# Reading a Basic Helix: A Binder for an LPS-Assembly Lipoprotein

Let's begin with an arginine. It sat on a long helix near the end of our target, the LPS-assembly lipoprotein from the endosymbiont of *Bathymodiolus septemdierum* str. Myojin knoll, or perhaps one domain of it. Proteins of this family help deliver lipopolysaccharide to the bacterial outer membrane. Every structure and every outcome in this talk was computed by a prediction model; nobody measured binding in the lab.

Target: MSITGNSNGAFATEFKKHLSAKAERTLTVKIGDEVQKQQAIAYTKGVASSYTLILSVPVEISRGKKILLSKKLTASTTVSDITTSQADRLRIGDSYVQLRKALVVKLLRRLNALK

The binder was a small helical protein.

Starting design: NNFKITNKSTDEEIIRYLRSELKGKNGKEVRDTIADILGEYEGDISFEKELFIAEFMLSYVKKSKLLKKDRKRLEKFVRSEIKFTYKLKREFEN

Co-folded model of the target and the binder:
């Protein structure tokens, strides 16, 4: 398996941990850039206090010149009782680590269906 | 169809959606539809609902009017997807 595009970023690094020697050699996975979005869903005294955190990664799976899949992988989670503190920024960071792992699982499933 | 499966979806709602997505499709289209649904919802719904969907897909293929060779190939594919669902649960503890 060949990995192209954003091949050394956080998503690609997590993805590579799960590749086996049995990985399909004829597939190329092109990894786009992560997109992180935060959507307020609750407010305390007019200030956002709960968010939906969304992580998206565009991926393209091909065999030779044939594109087998072109999709934006997406996962989301909700975080509550968020303020502007440094501790809460770390909580958001940890959430994106977990969302990244969830997207890797989605990619692994898509690759399994294409083998 | 604007329906999206969630953890609050009933079995009947899920089955109705899956039947509508599969209706009238040939062997390749059925395979692509199964792969797309299982891949899209991976991790978004409970493990139990993921298995429910995959088991329904297996039953649907076995009872379909598709060519015998397509049915056999699709059964093998869906059984592989069920095994992979268990593998992912073990590896990632979803």
């Amino acid at each position: 398996m060949s990995i192209t595009g954003n091949s050394n970023g956080a998503f690609a690094t997590e993805f590579k941990k799960h590749l086996s020697a049995k990985a399909e050699r004829t597939l190329t996975v092109k990894i786009g850039d992560e997109v992180q979005k935060q959507q307020a869903i609750a407010y305390t005294k007019g200030v956002a206090s709960s968010y939906t955190l969304i992580l998206s990664v565009p991926v393209e799976i091909s065999r030779g010149k044939k594109i087998l899949l072109s999709k934006k992988l997406t996962a989301s989670t909700t975080v509550s009782d968020i303020t502007t503190s440094q501790a809460d920024r770390l909580r958001i960071g940890d959430s994106y680590v977990q969302l990244r792992k969830a997207l890797v699982v989605k990619l692994l499933r898509r690759l399994n269906a294409l083998k | 169809n604007n329906f999206k499966i969630t953890n609050k979806s009933t079995d009947e709602e899920i089955i109705r959606y899956l039947r509508s997505e599969l209706k009238g499709k040939n062997g390749k289209e059925v395979r692509d539809t199964i792969a797309d649904i299982l891949g899209e919802y991976e991790g978004d719904i409970s493990f139990e609902k993921e298995l429910f969907i995959a088991e329904f897909m297996l039953s649907y293929v076995k009872k379909s009017k598709l060519l015998k060779k397509d049915r056999k190939r699709l059964e093998k594919f869906v059984r592989s997807e069920i095994k992979f669902t268990y593998k992912l649960k073990r590896e990632f503890e979803n």

The arginine was target Arg109. Around it lay more positive charge, from Lys101, Lys106 and Arg110, and a greasy strip formed by Val105 and Leu108. The starting binder met this surface with two helices and a loop. On helix 2, Asp36 and Glu40 paired with Arg110. In the loop, Glu42 paired with Arg109 and Asp44 with Lys106. On helix 4, Glu81 and Thr85 reached Arg109, while Phe77, Phe84, Leu88 and Phe92 supplied nonpolar packing. I'll call each design's immediate reference the parent.

## 1. R31E and L38E

Both mutations fell on helix 2. Arg31's side chain hydrogen-bonded to the backbone of target Ala113, and Leu38 only grazed Arg109. R31E with L38E was predicted to yield a binder that gripped the target far less firmly than the parent, so the parent stayed. Neither new glutamate made a lasting contact. The binder also shifted, and Asp36 and Glu40 lost their pairings with Arg110. Losing Arg31's hydrogen bond may have contributed, but the shift blurs any single cause.

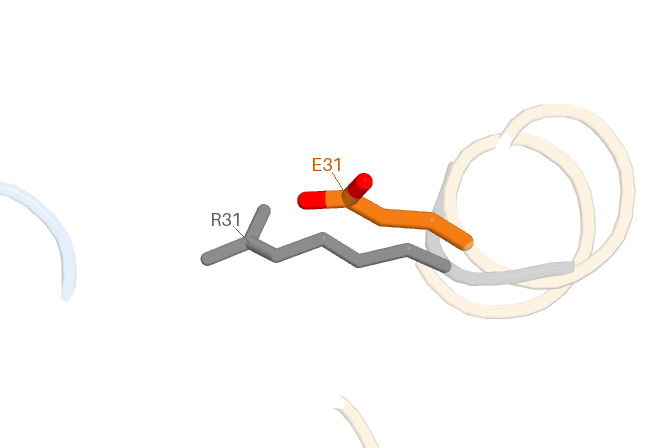
Close-up of R31E with the old binder laid onto the new pose, old side chain gray and new one orange; no target residue, which would be blue, is close enough to be drawn. The close-ups each come from a single predicted structure, whose polar contacts are dashed; the text counts only contacts that most of the models share.

## 2. S9A and D36Y

Ser9, in a loop, touched nothing on the target. Asp36, on helix 2, held a salt bridge with Arg110. Picture the target bound by the S9A and D36Y variant: it was predicted to associate far less readily than the parent, which was kept. Tyr36 found no steady partner, and Phe77 lost its packing on Ala113. A likely reason is that neutral tyrosine could not answer Arg110's positive charge.

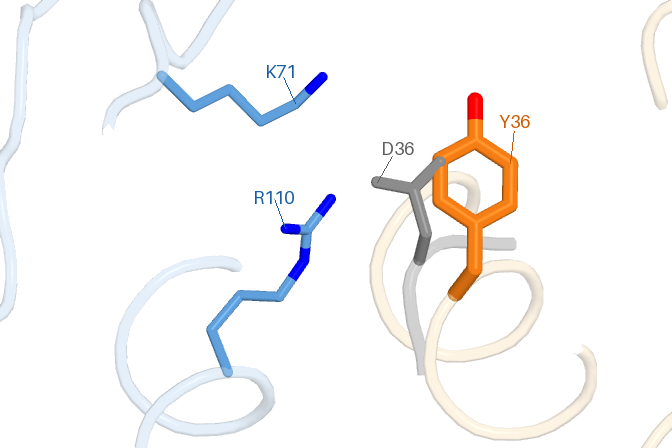
Close-up of D36Y, with target residues Lys71 and Arg110.

## 3. E81H and F92Y

Here both mutations were on helix 4. Glu81 bridged to Arg109 and hydrogen-bonded to Asn112, with its backbone also bonded to Arg109. Phe92 packed against His18, Val105 and Leu108. Where E81H and F92Y were made, the binder's predicted affinity slipped badly, and the parent remained. The model settled on no trustworthy arrangement, so there were no new contacts to interpret. Tyrosine's added hydroxyl may have suited the greasy strip poorly, though the histidine could equally have been at fault.

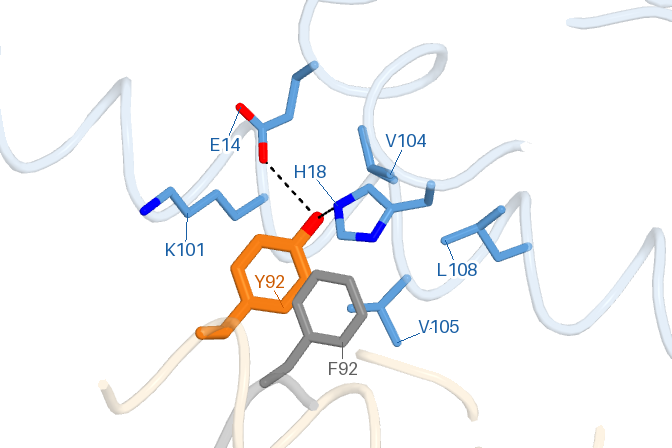
Close-up of F92Y, with target residues Glu14, His18, Lys101, Val104, Val105 and Leu108.

## 4. D70S and E81Q

Back to helix 4. Asp70 had no steady contact with the target; Glu81 had the salt bridge and hydrogen bonds just described. So here's the deal with the D70S and E81Q variant: it was predicted to bind the target better, and both mutations carried forward into a new parent. Ser70 still touched nothing. Gln81 gave up the salt bridge but kept hydrogen bonds to Arg109 and Asn112, and now packed on Ala113. Glutamine's uncharged, polar side chain may simply have fitted this mixed patch well, although the contacts don't settle which mutation helped.

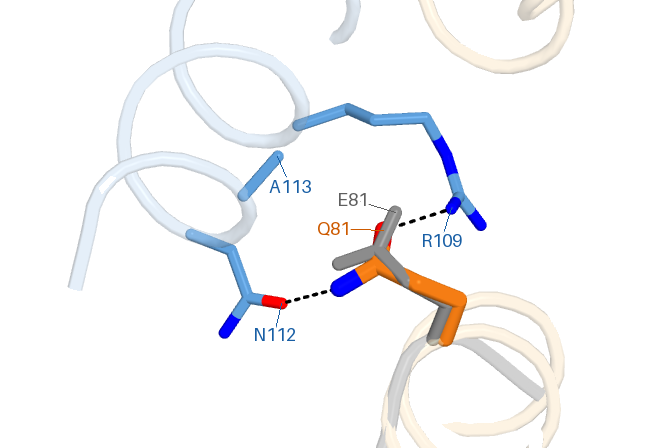
Close-up of E81Q, with target residues Arg109, Asn112 and Ala113.

## 5. E42S and A54I

Glu42, in the loop, packed on Val105, Lys106 and Arg109 and bridged to Arg109. Ala54, on helix 3, had no steady contact. With E42S and A54I, the overall complex was predicted to be more tightly bound, and the pair joined the parent. Ser42 hydrogen-bonded to Arg109, and its backbone to Lys106. Ile54 just brushed Arg109. Nearby, binder Glu50 picked up a salt bridge with Arg109, Leu38 packed on it, and Leu88 moved its packing from Val105 to Leu108. The smaller serine may have left more room for those neighbors, but the two mutations were never separated.

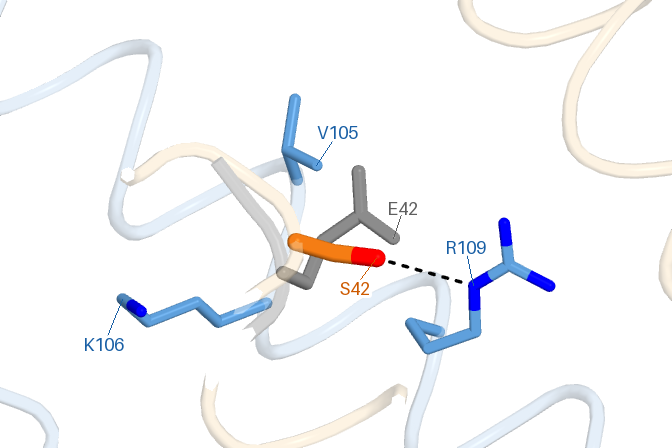
Close-up of E42S, with target residues Val105, Lys106 and Arg109.

## 6. E40D and E91G

Glu40, on helix 2, bridged to Arg110 while its backbone hydrogen-bonded to Lys106. Glu91, on helix 4, hydrogen-bonded to target His18. Next to the parent, the E40D and E91G variant was predicted to bind the target equally well, so the parent stood. Asp40 kept both contacts and added a salt bridge with Lys71; Gly91 merely grazed His18. Aspartate carried the same negative charge as glutamate, which may explain how little changed at position 40.

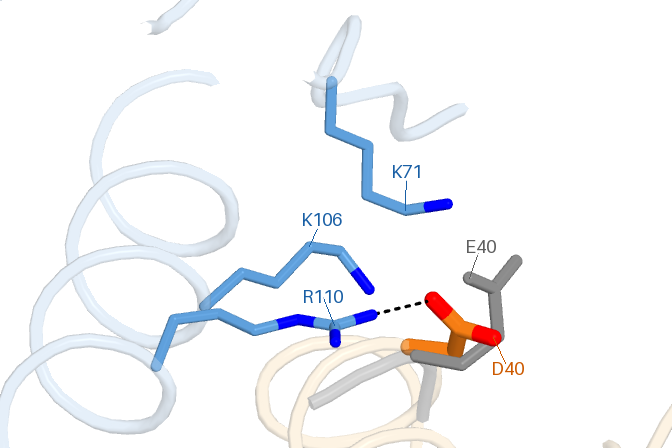
Close-up of E40D, with target residues Lys71, Lys106 and Arg110.

## 7. E50K and Q81E

Glu50, on helix 3, bridged to Arg109. Gln81 hydrogen-bonded to Arg109 through both its side chain and backbone. E50K with Q81E was predicted to yield a binder that gripped the target far less firmly than the parent, and neither was kept. Glu81 regained its salt bridge with Arg109 and hydrogen bond to Asn112, but Lys50 touched nothing, and Ser42's backbone lost Lys106. A positive lysine near Arg109 was probably unwelcome, though restoring Glu81 may also have hurt.

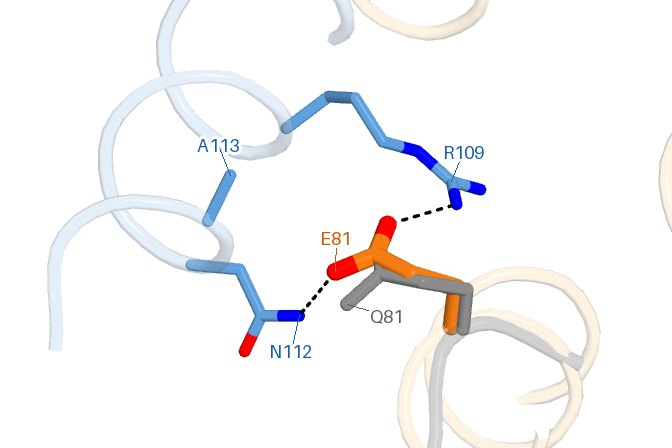
Close-up of Q81E, with target residues Arg109, Asn112 and Ala113.

## 8. E40R and F84Y

Glu40 came up again, with its Arg110 salt bridge and its backbone bond to Lys106. Phe84, on helix 4, packed on Leu108, Arg109 and Asn112. Picture the target bound by the E40R and F84Y variant: it was predicted to associate as readily as the parent, which was retained. Arg40 lost the salt bridge but kept the backbone bond. Tyr84 packed on the same residues as before, plausibly because it preserved the aromatic ring.

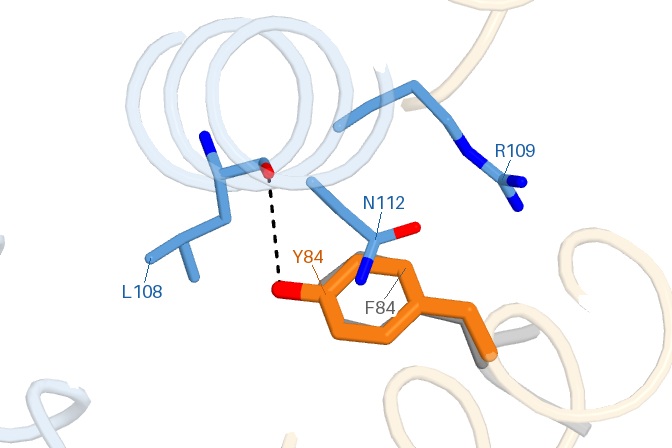
Close-up of F84Y, with target residues Leu108, Arg109 and Asn112.

## 9. L38Y and F92E

Leu38 packed on Arg109. Phe92 now packed across His18, Lys101, Val104, Val105 and Leu108. Where L38Y and F92E were made, predicted affinity slipped by a wide margin, and the parent was unchanged. Tyr38 still packed on Arg109, but Glu92 held nothing, and Leu88 let go of Leu108. A charged glutamate was likely a poor stand-in for a nonpolar ring, even with Lys101 close by.

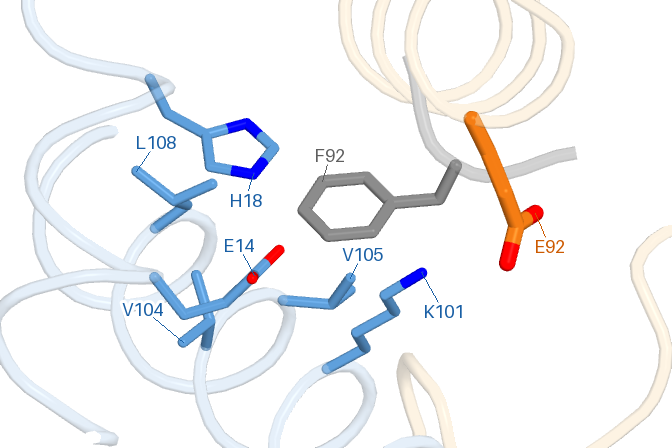
Close-up of F92E, with target residues Glu14, His18, Lys101, Val104, Val105 and Leu108.

## 10. E40A and L88K

Glu40 had its usual two contacts, and Leu88, on helix 4, packed on Leu108. So here's the deal with the E40A and L88K variant: it was predicted to bind the target worse, and the parent carried on. Ala40 kept the backbone bond to Lys106 without the salt bridge. Lys88 packed on Val105 instead of Leu108, and Glu91 lost His18. Lysine's charged end probably suited this strip less well than leucine, but the pair leaves some doubt.

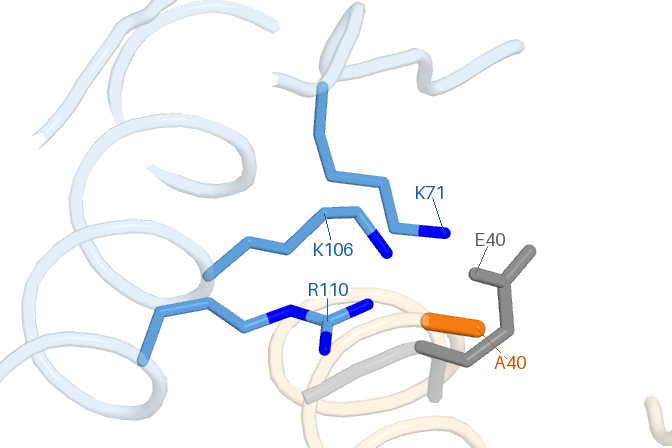
Close-up of E40A, with target residues Lys71, Lys106 and Arg110.

## 11. D44K and L88A

Asp44, in the loop, bridged to Lys106; Leu88 packed on Leu108. With D44K and L88A, the overall complex was predicted to be far more loosely bound, and the parent was kept. No dependable pose emerged, so the new contacts can't be described. D44K set a positive charge where a negative one had met Lys106, a plausible source of repulsion, while alanine offered less nonpolar surface.

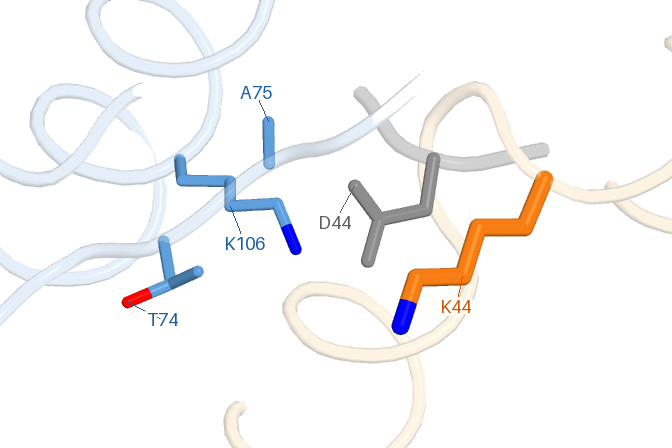
Close-up of D44K, with target residues Thr74, Ala75 and Lys106.

## 12. R31A and D36Y

Arg31's side chain held the backbone of Ala113, and Asp36 bridged to Arg110. Next to the parent, the R31A and D36Y variant was predicted to bind the target worse, so neither mutation was adopted. Both new residues lacked steady contacts. Glu40 gained a salt bridge with Lys71, but Gln81's backbone lost Arg109. Neither alanine nor tyrosine could replace the charged side chain it displaced, which is the likeliest reason.

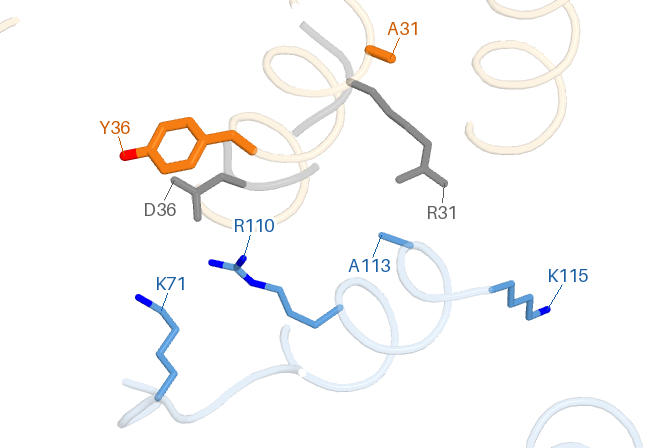
Close-up of D36Y and R31A, with target residues Lys71, Arg110, Ala113 and Lys115.

## 13. E50I and F84R

Glu50 bridged to Arg109, and Phe84 packed on Leu108, Arg109 and Asn112. E50I with F84R was predicted to yield a binder that gripped the target just as firmly as the parent, which stayed in place. Ile50 only skimmed Arg109. Arg84's side chain hydrogen-bonded to the backbone of Leu108 and packed on Asn112. That new bond may have made up for the lost ring.

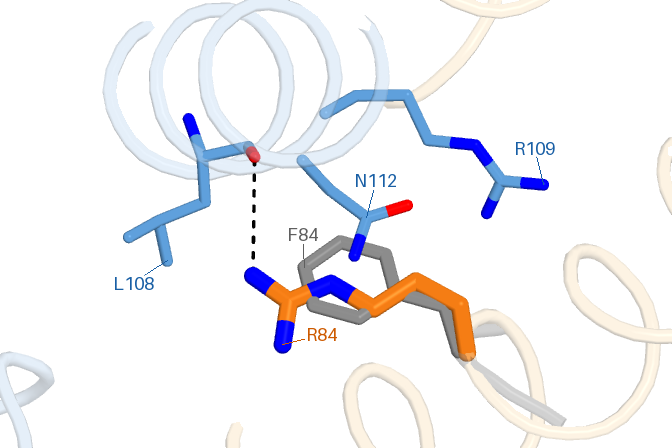
Close-up of F84R, with target residues Leu108, Arg109 and Asn112.

## 14. E40W and F92Q

Glu40 had its salt bridge and backbone bond; Phe92 had its broad nonpolar packing. Picture the target bound by the E40W and F92Q variant: it was predicted to associate less readily than the parent, which was kept. Trp40 retained the backbone bond to Lys106. Gln92 scarcely met Val105, and Leu88 and Glu91 lost their contacts. Polar glutamine probably could not replace the phenylalanine's packing.

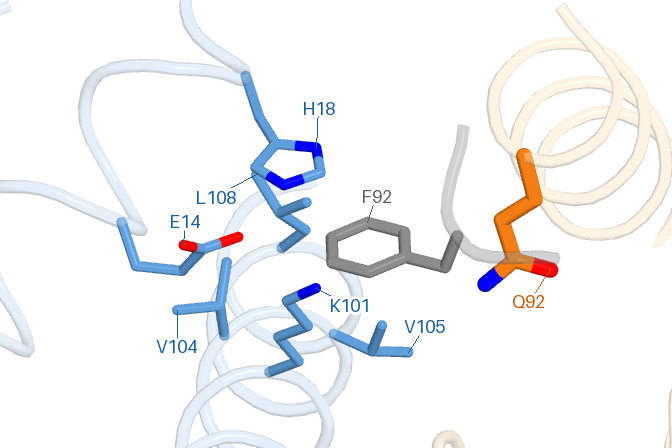
Close-up of F92Q, with target residues Glu14, His18, Lys101, Val104, Val105 and Leu108.

## 15. L38A and S42L

Leu38 packed on Arg109. Ser42 packed there too and hydrogen-bonded to it, with its backbone bonded to Lys106. Where L38A and S42L were made, predicted affinity slipped, and the parent remained. Ala38 barely reached Arg109. Leu42 still packed on it but made no hydrogen bonds, and Gln81 lost its own. Leucine's side chain cannot hydrogen-bond, which may account for part of the loss.

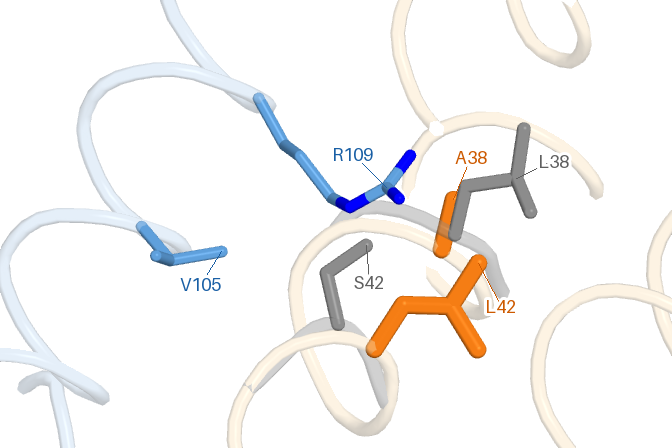
Close-up of S42L and L38A, with target residues Val105 and Arg109.

## 16. Y41E and I54D

Tyr41, on helix 2, skimmed Lys106, and Ile54 skimmed Arg109. So here's the deal with the Y41E and I54D variant: it was predicted to bind the target about the same, and the parent was not replaced. Glu41 still only skimmed Lys106, Asp54 touched nothing steadily, and Glu40 gained Lys71. Both positions had contributed little contact to begin with, which fits the small effect.

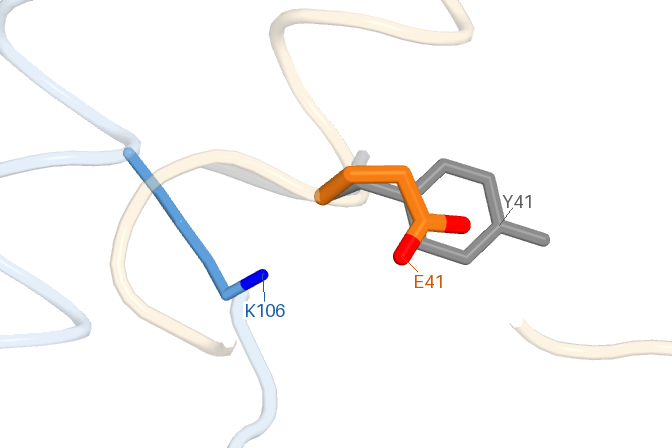
Close-up of Y41E, with target residue Lys106.

## 17. L88D and F92L

Leu88 packed on Leu108, and Phe92 covered the greasy strip beside it. With L88D and F92L, the overall complex was predicted to be far more loosely bound, and the parent held. Asp88 packed on Val105 and bridged to Arg109, yet Leu92 made no steady contact, and Gln81 lost its hydrogen bonds to Arg109. The new salt bridge evidently did not compensate; leucine, lacking an aromatic ring, may have been too small a replacement at 92.

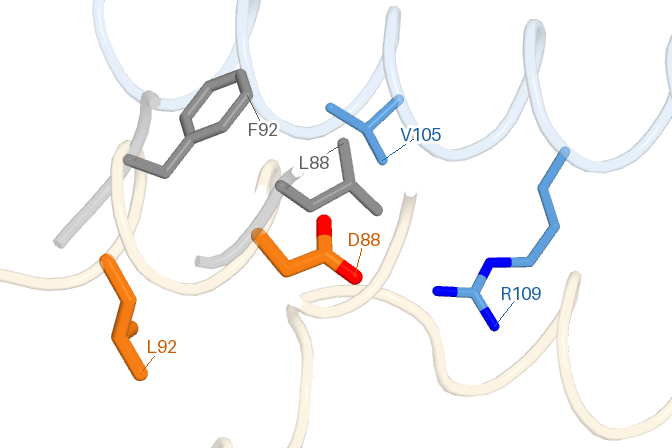
Close-up of F92L and L88D with the old binder laid onto the new pose, and target residues Val105 and Arg109.

## 18. G43L and Q81R

Gly43, in the loop, lightly touched Ala102 and Val105. Gln81 hydrogen-bonded to Arg109 through side chain and backbone. Next to the parent, the G43L and Q81R variant was predicted to bind the target far worse, and it was set aside. The model reached no reliable pose. Arg81 would have brought positive charge toward Arg109, a likely clash of like charges, but the bulkier Leu43 may share the blame.

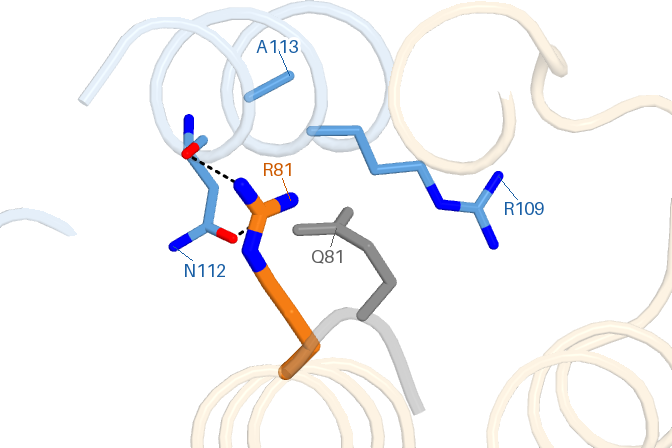
Close-up of Q81R, with target residues Arg109, Asn112 and Ala113.

## 19. A35V and S42R

Ala35, on helix 2, lightly touched Arg110 and Ala113. Ser42 held Arg109 and, through its backbone, Lys106. A35V with S42R was predicted to yield a binder that gripped the target far less firmly than the parent, so the parent was retained. Again, no pose could be trusted. Arg42 added positive charge beside Arg109, a plausible problem, though A35V was not tested apart from it.

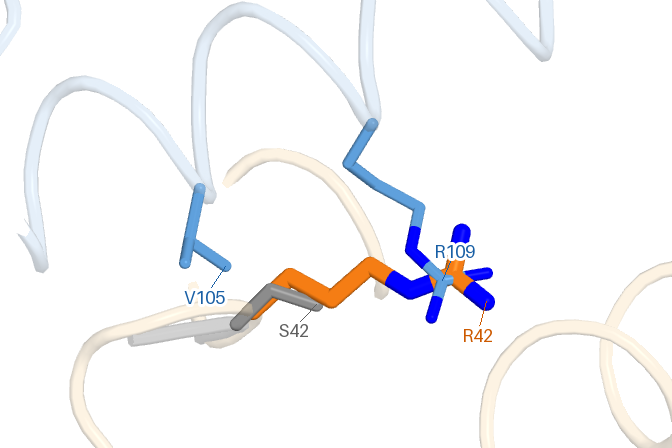
Close-up of S42R, with the variant laid onto the earlier design's pose and target residues Val105 and Arg109.

## What this target wants

The best design overall was the parent that had stood since E42S and A54I joined D70S and E81Q. It was predicted to bind better than the start.

Final design: NNFKITNKSTDEEIIRYLRSELKGKNGKEVRDTIADILGEYSGDISFEKELFIIEFMLSYVKKSKLLKKSRKRLEKFVRSQIKFTYKLKREFEN

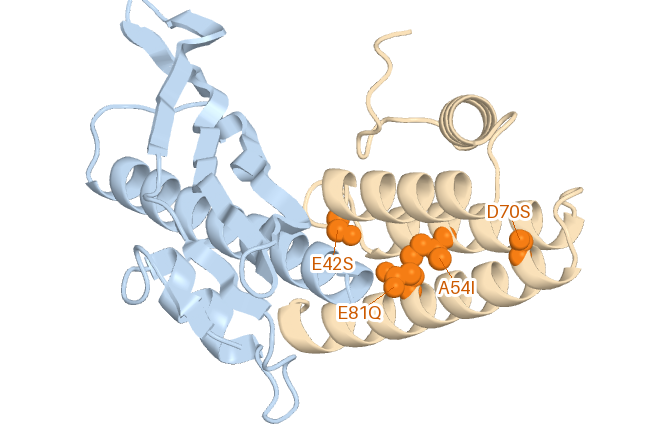
The whole final complex, with the target pale blue, the binder pale orange and the side chains that differ from the start shown as orange spheres.

So what did the predictions favor? First, a phenylalanine at binder position 92, packed along Val105 and Leu108. Tyrosine, glutamate, glutamine and leucine all appeared in weaker designs, always with a partner mutation. Leucine at 88 looked similarly worth keeping: lysine, alanine and aspartate each came with a loss.

Second, they favored negative charge where it met the basic helix, chiefly Asp36 toward Arg110 and probably Asp44 toward Lys106. Arg31 was the useful exception, since its side chain reached the backbone of Ala113. More negative charge was not always better, however. Around Arg109, the better designs had glutamine at 81 and serine at 42, small or neutral polar residues that could hydrogen-bond. Avoid arginine at either position, and be wary of lysine at 50; all three came with large predicted losses.

Third, some positions were forgiving. Position 40 accepted aspartate or arginine, perhaps because its backbone bond to Lys106 survived every change. Position 84 took tyrosine or arginine, and position 54 took aspartate, without a clear predicted cost.

Because the mutations came in pairs, treat these as leads to test one at a time: keep the greasy strip covered, match charge carefully, and give Arg109 polar partners rather than another positive charge.